# Side-chain variants of a nanobody against a DUF2808 protein

The target is a DUF2808 domain-containing protein from Cyanobacteriota: MSRVSLLPMRRTLGWSIAACLLVTTVFAPSAAADTRKTFCHLNVKTPVLKKTQNSAKCQFSQFQGNAYVVMYPASRSPLEFQFPVAQQGLTYQRANYEEGVKFTTPFLTLKVFWADPGTDRKF

The starting binder is a nanobody: QLQLVESGGGLVQAGGSMRLSCAASRNSNNYLMGWHRQAPGKQRELVAKIGKGGTDYADSVKGRFTISRDNTKNTVYLQMNSLKVEDTAVYYCVALGLKTLQEYWGQGTQVTVSS

Backbone model:
């Protein structure tokens, strides 16, 4: 009555637990929202909408690559736009610039400027 | 929240015809409705749109495709005639809210044109 075959405990602390630690390190703290007061220029490609205001103050938020823009036209309710990272290259294109970011859909172009562009637009 | 459900896709021989349908989950009268397509290795492109200002078509489909609307059913149709192999794509129903500028996309339906 002397030999009990115990399973080696070394597999309970093997690569799977270490891999779980790597998964936690991949989830970077940069997931926090990046919210800015910005300036928007909206170009609507559809003629029926040409009376939409083209320039207004806006708010740009970003969370894990997902962009959210709220534009505040002077004489109407706010315009809300979502640009999910999973849809980039599918339903919209994104172009980043030092001066801002441009979103393009089949129906519109939304330019977001970090500073008031005035009449000197770089893109 | 507007939801769009496409139907009518499938396999068809070149020169054949097919009708796509897009059912909207609620009244769609205040939406610019349309069909876009994506062929393998290509970007999504406008096929046809219908709204308050009338209809519009891509040059590649003019005279072959017809977009129409049944407002009582909240449904948009794409009649596709004289189909070509080049028409092979995933076809997406799309809606643009005229006040909100919100874009709503269907899941897509495969259209395959065999030679």
């Amino acid at each position: 009555m002397s030999r009990v075959s115990l399973l080696p405990m070394r597999r309970t602390l093997g690569w799977s637990i270490a891999a779980c630690l790597l998964v936690t390190t991949v989830f970077a703290p940069s997931a926090a929202a990046d919210t800015r007061k910005t300036f928007c220029h909206l170009n609507v490609k559809t003629p029926v909408l040409k009376k939409t205001q083209n320039s207004a103050k806006c708010q740009f938020s970003q969370f894990q690559g997902n962009a959210y823009v709220v534009m505040y036209p002077a004489s109407r309710s706010p315009l809300e736009f979502q640009f999910p990272v999973a849809q980039q290259g599918l339903t919209y294109q994104r172009a980043n610039y030092e001066e801002g970011v441009k979103f393009t859909t089949p129906f519109l172009t939304l330019k977001v400027f970090w500073a008031d562009p005035g009449t000197d637009r770089k893109f | 929240q507007l939801q769009l459900v496409e139907s009518g896709g499938g396999l068809v021989q070149a020169g054949g015809s097919m009708r796509l349908s897009c059912a909207a989950s609620r009244n769609s009268n205040n939406y610019l409705m349309g069909w876009h397509r994506q062929a393998p290795g290509k970007q999504r492109e406008l096929v046809a749109k219908i709204g308050k200002g009338g209809t519009d078509y891509a040059d590649s489909v003019k005279g072959r495709f017809t977009i129409s609307r049944d407002n009582t059913k909240n449904t948009v149709y794409l009649q596709m005639n004289s189909l070509k192999v080049e028409d092979t794509a995933v076809y997406y129903c799309v809606a643009l809210g005229l006040k909100t500028l919100q874009e709503y996309w269907g899941q897509g339906t495969q259209v395959t044109v065999s030679s």

The target site combines strand residues, including Val44, Thr46, Leu79 and Thr105, with loop residues such as Pro47, Val48, Pro106 and Phe107. The nanobody meets this largely nonpolar surface mainly through its third complementarity-determining region (CDR3). Numbering is sequential along each chain.

All structures and binding effects here are computed, and none comes from experiment. Each mutant is compared with the parent sequence, meaning the best design so far.

## 1. Gln102 to tryptophan

Tryptophan in place of Gln102 in CDR3 gives a large predicted loss. The glutamine hydrogen-bonds to the backbone of target Glu80, which a bulky indole may be unable to do. The mutant has no reliable modelled placement.

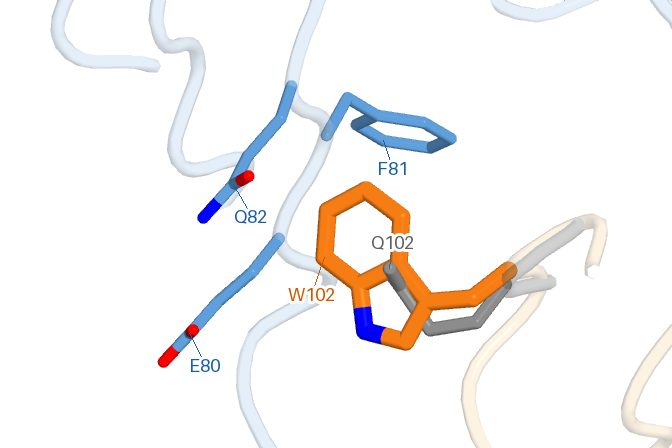
Tryptophan (orange) in place of Gln102 (gray), overlaid on the parent pose, with target Glu80, Phe81 and Gln82 (blue). Each close-up shows one of several predicted models, with close polar atoms joined by dashes; a bond that most other predictions lack is treated as absent in the text.

## 2. Glu103 to alanine

Alanine in place of Glu103 in CDR3 is far inferior by the score. Glutamate hydrogen-bonds to target Thr105 and lies against Phe107. A methyl group cannot supply that bond, and the mutant's position is uncertain.

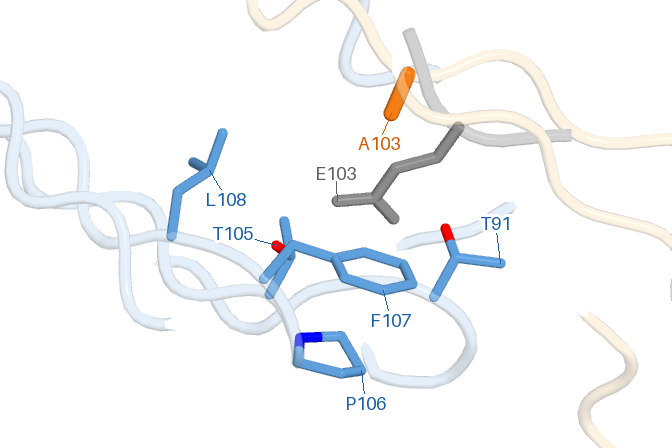
Alanine in place of Glu103, near target Thr105 and Phe107.

## 3. Leu101 to glutamate

With glutamate in place of Leu101, the nanobody is expected to be a much weaker binder. This CDR3 leucine rests against target Leu79 and Phe81, where burying a charge is probably costly. No dependable complex emerges.

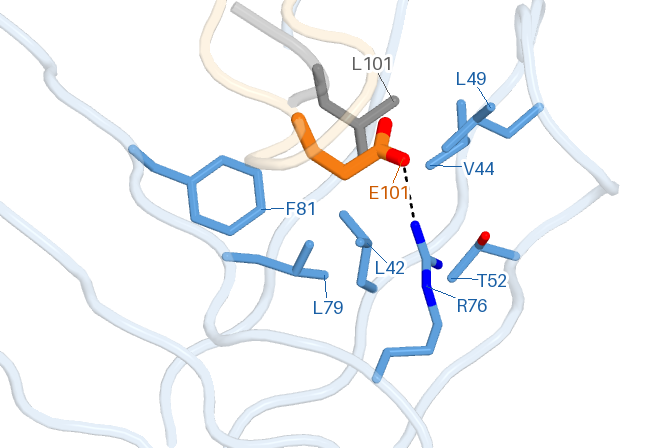
Glutamate in place of Leu101, near target Leu79 and Phe81.

## 4. Glu103 to tyrosine

Tyrosine in place of Glu103 brings a large predicted loss, with no well-defined binding mode. Although tyrosine can hydrogen-bond, its rigid ring may hold the hydroxyl poorly for target Thr105.

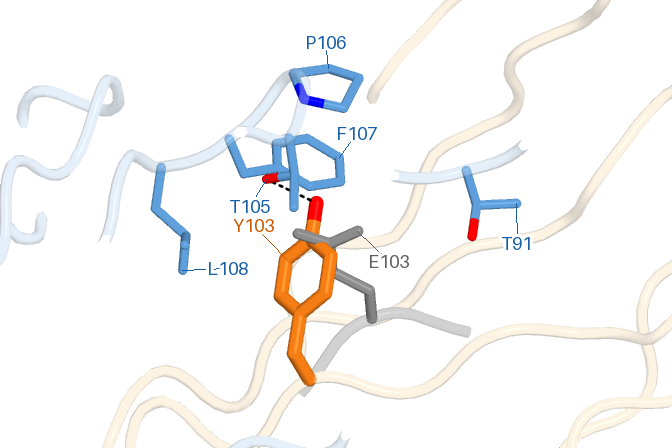
Tyrosine in place of Glu103, near target Thr105 and Phe107.

## 5. Glu103 to valine

Valine in place of Glu103 is far inferior by the score and cannot be placed reliably. Nonpolar surface alone apparently does not replace glutamate's reach and its bond to target Thr105.

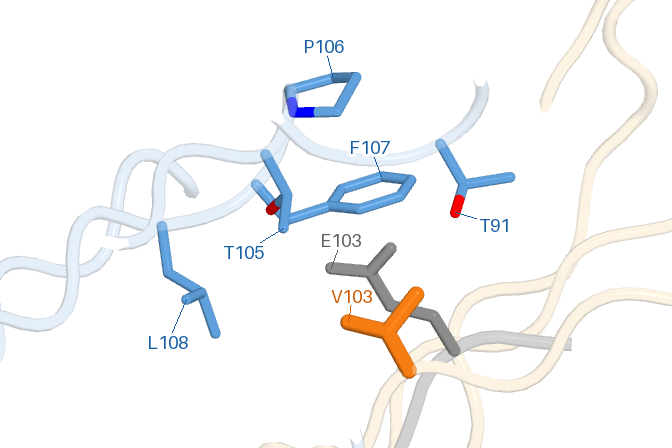
Valine in place of Glu103, near target Thr105 and Phe107.

## 6. Leu32 to alanine

Alanine in place of Leu32 in CDR1 gives a predicted gain and joins the parent sequence. Like leucine, it touches target Thr46 and Phe107. Binder Lys49 now reaches target Pro47 and Phe107, and binder Val94 reaches target Pro106, although binder Leu98 leaves target Leu49. The smaller side chain may let its neighbours settle closer.

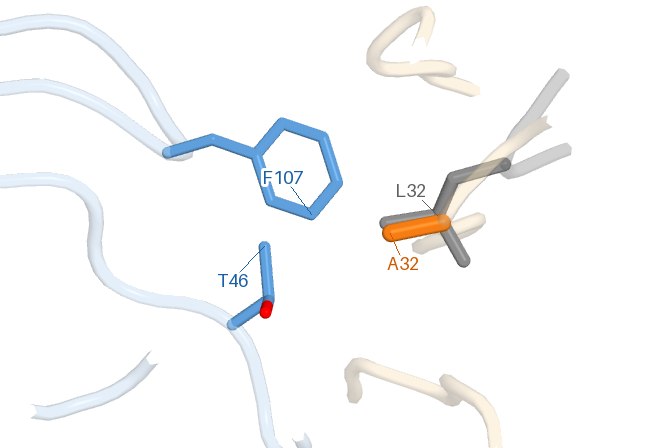
Alanine in place of Leu32, near target Thr46 and Phe107.

## 7. Lys99 to glycine

Glycine in place of Lys99 in CDR3 is superior by the score and is carried forward. The backbone hydrogen bond to target Arg76 persists, so the contacts do not explain the gain. Greater backbone freedom, or less positive charge near the arginine, might contribute.

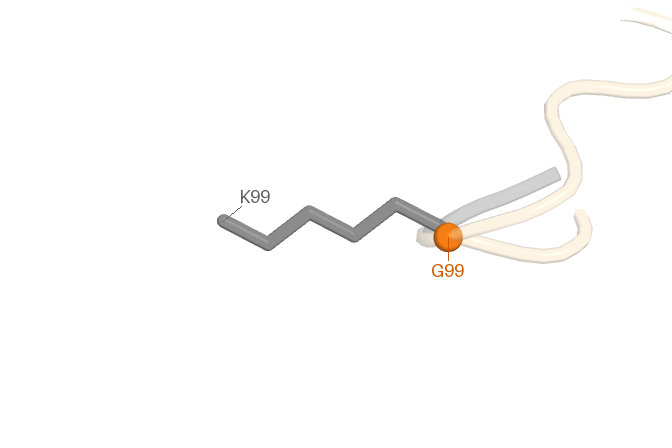
Glycine in place of Lys99, with no target residue near enough to draw.

## 8. Leu96 to isoleucine

Isoleucine in place of Leu96 in CDR3 is expected to make a weaker binder. Leucine touches target Phe107 and Leu108, whereas isoleucine keeps only Phe107. Binder Ala32 also loses target Phe107, and binder Lys49 and Val94 lose their respective hydrogen bond and packing with target Pro106. Branching nearer the backbone may disturb the surrounding fit.

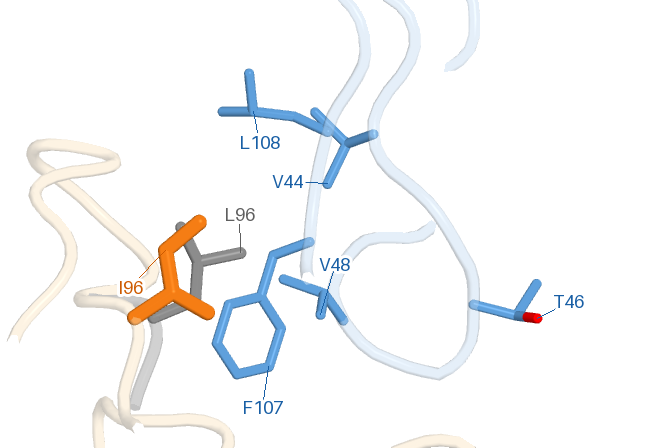
Isoleucine in place of Leu96, near target Phe107 and Leu108.

## 9. Leu96 to tyrosine

Tyrosine in place of Leu96 causes a large predicted loss and leaves the complex uncertain. The space beside target Phe107 and Leu108 may not accept a larger ring with a polar tip.

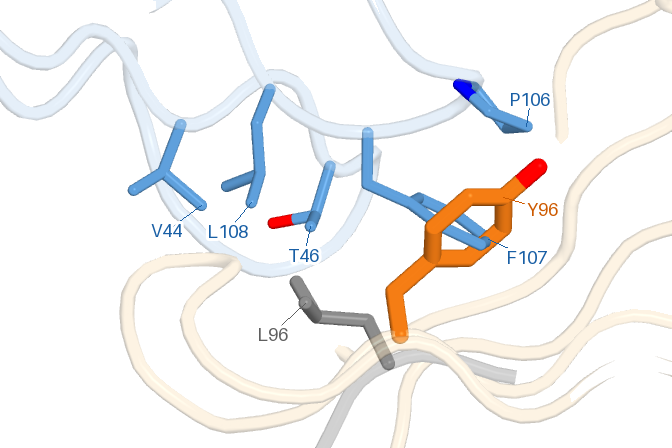
Tyrosine in place of Leu96, overlaid on the parent pose near target Phe107 and Leu108.

## 10. Val94 to threonine

Threonine in place of Val94 in CDR3 is far inferior by the score, and no trustworthy arrangement results. Valine sits against target Pro106 and Phe107. Threonine has nearly the same shape, so the likely cost is a hydroxyl in nonpolar surroundings.

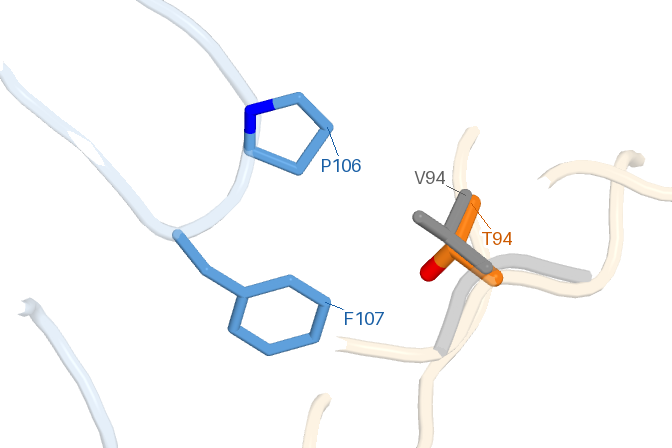
Threonine in place of Val94, overlaid on the parent pose near target Pro106 and Phe107.

## 11. Leu96 to phenylalanine

Phenylalanine in place of Leu96 produces a large predicted loss. The ring keeps target Phe107 and Leu108 and adds Val44 and Thr46, while binder Glu103 loses target Leu108. Wider contact need not mean a better fit, and the ring may crowd its neighbours.

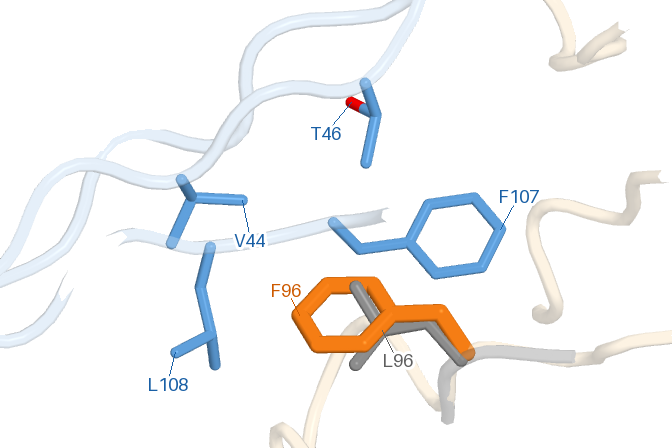
Phenylalanine in place of Leu96, with the parent overlaid on the new pose, near target Val44, Thr46, Phe107 and Leu108.

## 12. Lys52 to valine

With valine in place of Lys52 in CDR2, a much weaker binder is expected, and its placement is unclear. Lysine lies against target Val48, which a short, branched side chain may fail to reach.

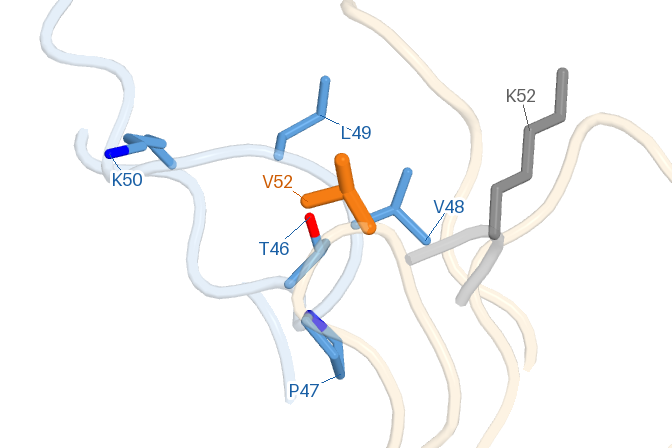
Valine in place of Lys52, overlaid on the parent pose near target Pro47 and Val48.

## 13. Lys52 to methionine

Methionine in place of Lys52 is far inferior by the score, again without a dependable complex. It should be long enough to reach target Val48, so lysine's charge or polarity may matter, although the contacts show no charged partner.

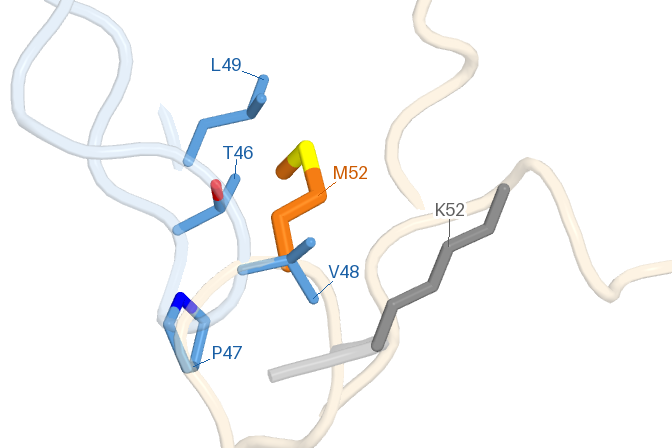
Methionine in place of Lys52, overlaid on the parent pose near target Pro47 and Val48.

## 14. Thr55 to valine

Valine in place of Thr55 in CDR2 leaves the prediction essentially unchanged, and threonine stays. Both residues merely graze target Pro47, which probably explains the indifference.

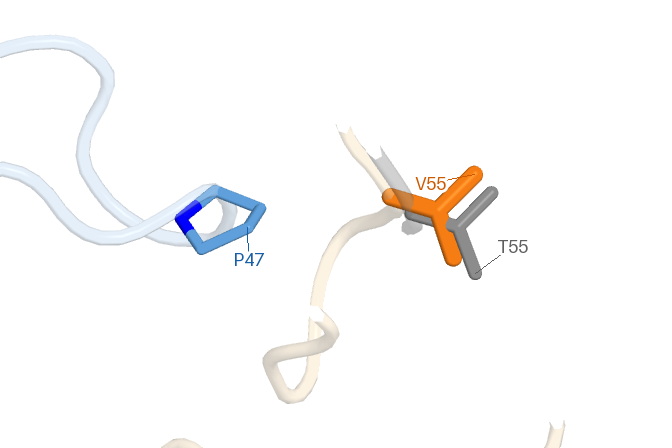
Valine in place of Thr55, near target Pro47.

## 15. Ala32 to threonine

Threonine in place of Ala32 gives a large predicted loss and no settled binding mode. Alanine fits against target Thr46 and Phe107. Since the larger leucine is also accommodated, threonine's polarity or branching is a likelier cause than size alone.

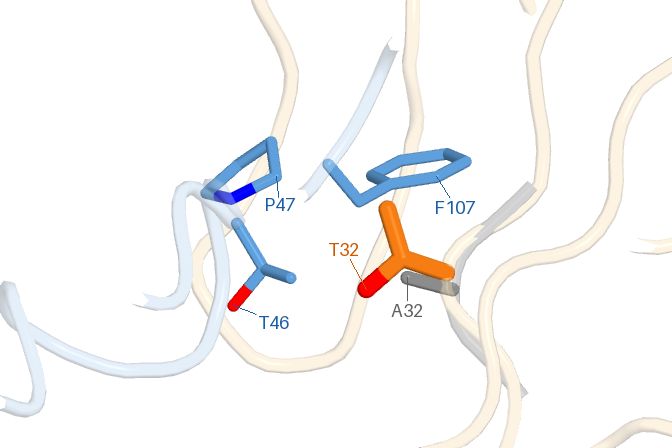
Threonine in place of Ala32, overlaid on the parent pose near target Thr46 and Phe107.

## 16. Glu103 to valine

Valine in place of Glu103, now alongside Ala32 and Gly99, remains far inferior by the score. Here glutamate hydrogen-bonds to target Thr105 and the Phe107 backbone, and also touches Leu108. Valine's side chain can form neither bond, and the mutant's position is again uncertain.

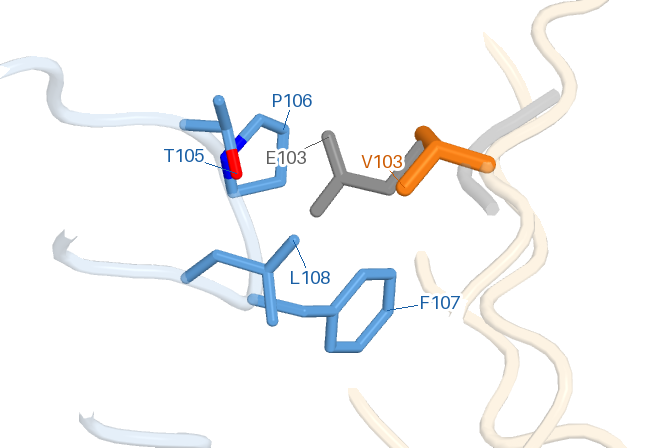
Valine in place of Glu103, overlaid on the parent pose near target Thr105, Phe107 and Leu108.

## 17. Gly51 to tryptophan

Tryptophan in place of Gly51 in CDR2 is expected to make a much weaker binder. Glycine only brushes target Pro47 and Val48. The indole presses against target Thr46 and Pro47, and binder Leu98 gains target Val48. However, binder Lys49 loses target Pro47 and its bond to the Pro106 backbone, and binder Leu96 loses target Leu108. The added bulk seems to displace existing contacts.

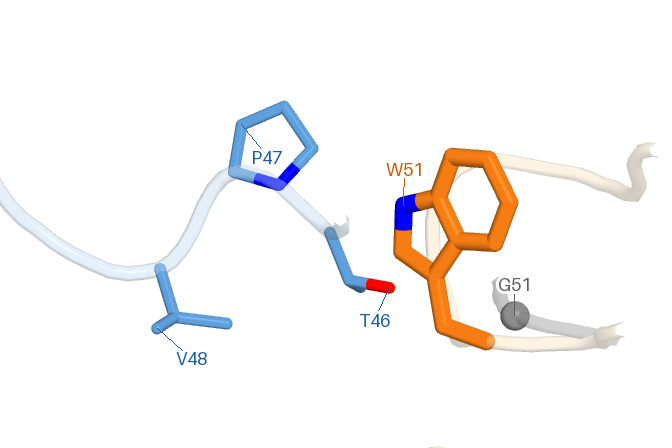
Tryptophan in place of Gly51, near target Thr46, Pro47 and Val48.

## 18. Gly51 to aspartate

Aspartate in place of Gly51 yields a predicted gain and enters the parent sequence. It hydrogen-bonds to target Thr46 and the Val48 backbone while resting against Pro47 and Val48. Binder Leu98 gains target Val48 and Leu49, though binder Lys49 loses its bond to target Pro106. A short carboxylate appears to suit the polar groups exposed here.

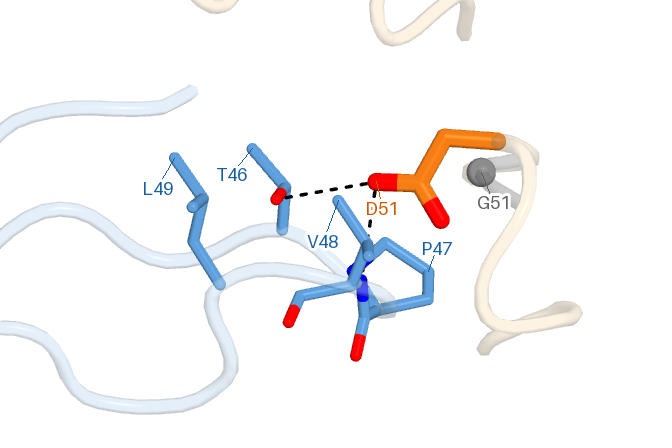
Aspartate in place of Gly51, near target Thr46, Pro47 and Val48.

## 19. Leu96 to phenylalanine

Phenylalanine in place of Leu96, now alongside Asp51, is inferior by the score, though less severely than before. It again adds target Val44 and Thr46 to Phe107 and Leu108, and binder Lys49 regains its bond to the target Pro106 backbone. These contacts do not account for the loss.

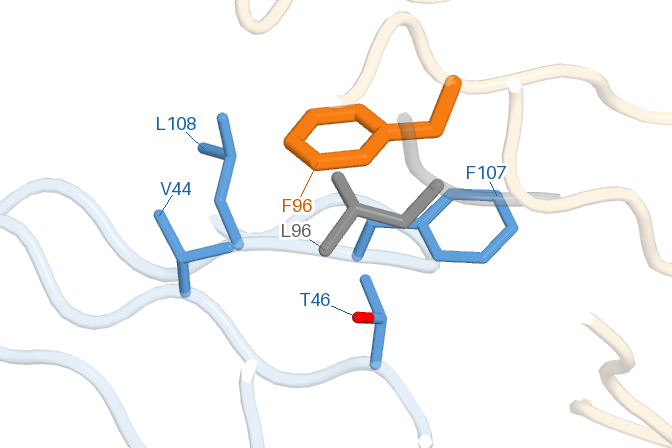
Phenylalanine in place of Leu96, near target Val44, Thr46, Phe107 and Leu108.

## What the target asks of a binder

The best design is mutant 18, which carries Ala32, Asp51 and Gly99: QLQLVESGGGLVQAGGSMRLSCAASRNSNNYAMGWHRQAPGKQRELVAKIDKGGTDYADSVKGRFTISRDNTKNTVYLQMNSLKVEDTAVYYCVALGLGTLQEYWGQGTQVTVSS

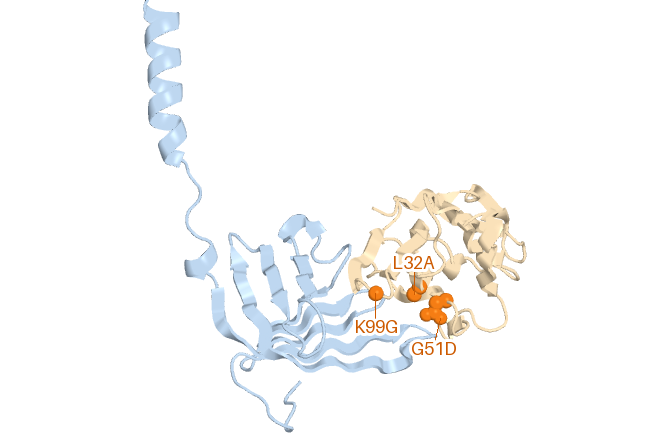
The final complex, with the target pale blue, the binder pale orange and side chains that differ from the start as orange spheres.

This design is far superior to the start by the score, and its interface is modelled with confidence. The predictions favor compact nonpolar side chains around target Phe107, supplied by binder Ala32, Val94 and Leu96. Binder Leu98 and Leu101 extend the packing to target Val48, Leu49, Val44 and Leu79, while framework His36, Arg44 and Trp105 cover target Leu90, Thr91 and Pro106.

They also favor well-placed hydrogen bonds from binder Asp51, Gln102 and Glu103 to the target's threonines and backbone. Lysine is preferred at binder position 52, glycine suffices for the backbone bond at 99, and position 55 accepts threonine or valine.

The binder changes they disfavor are aromatic rings at 51, 96, 102 and 103, added polarity at 32, 94 and 101, branching near the backbone at 96, and nonpolar replacements for Lys52 or Glu103.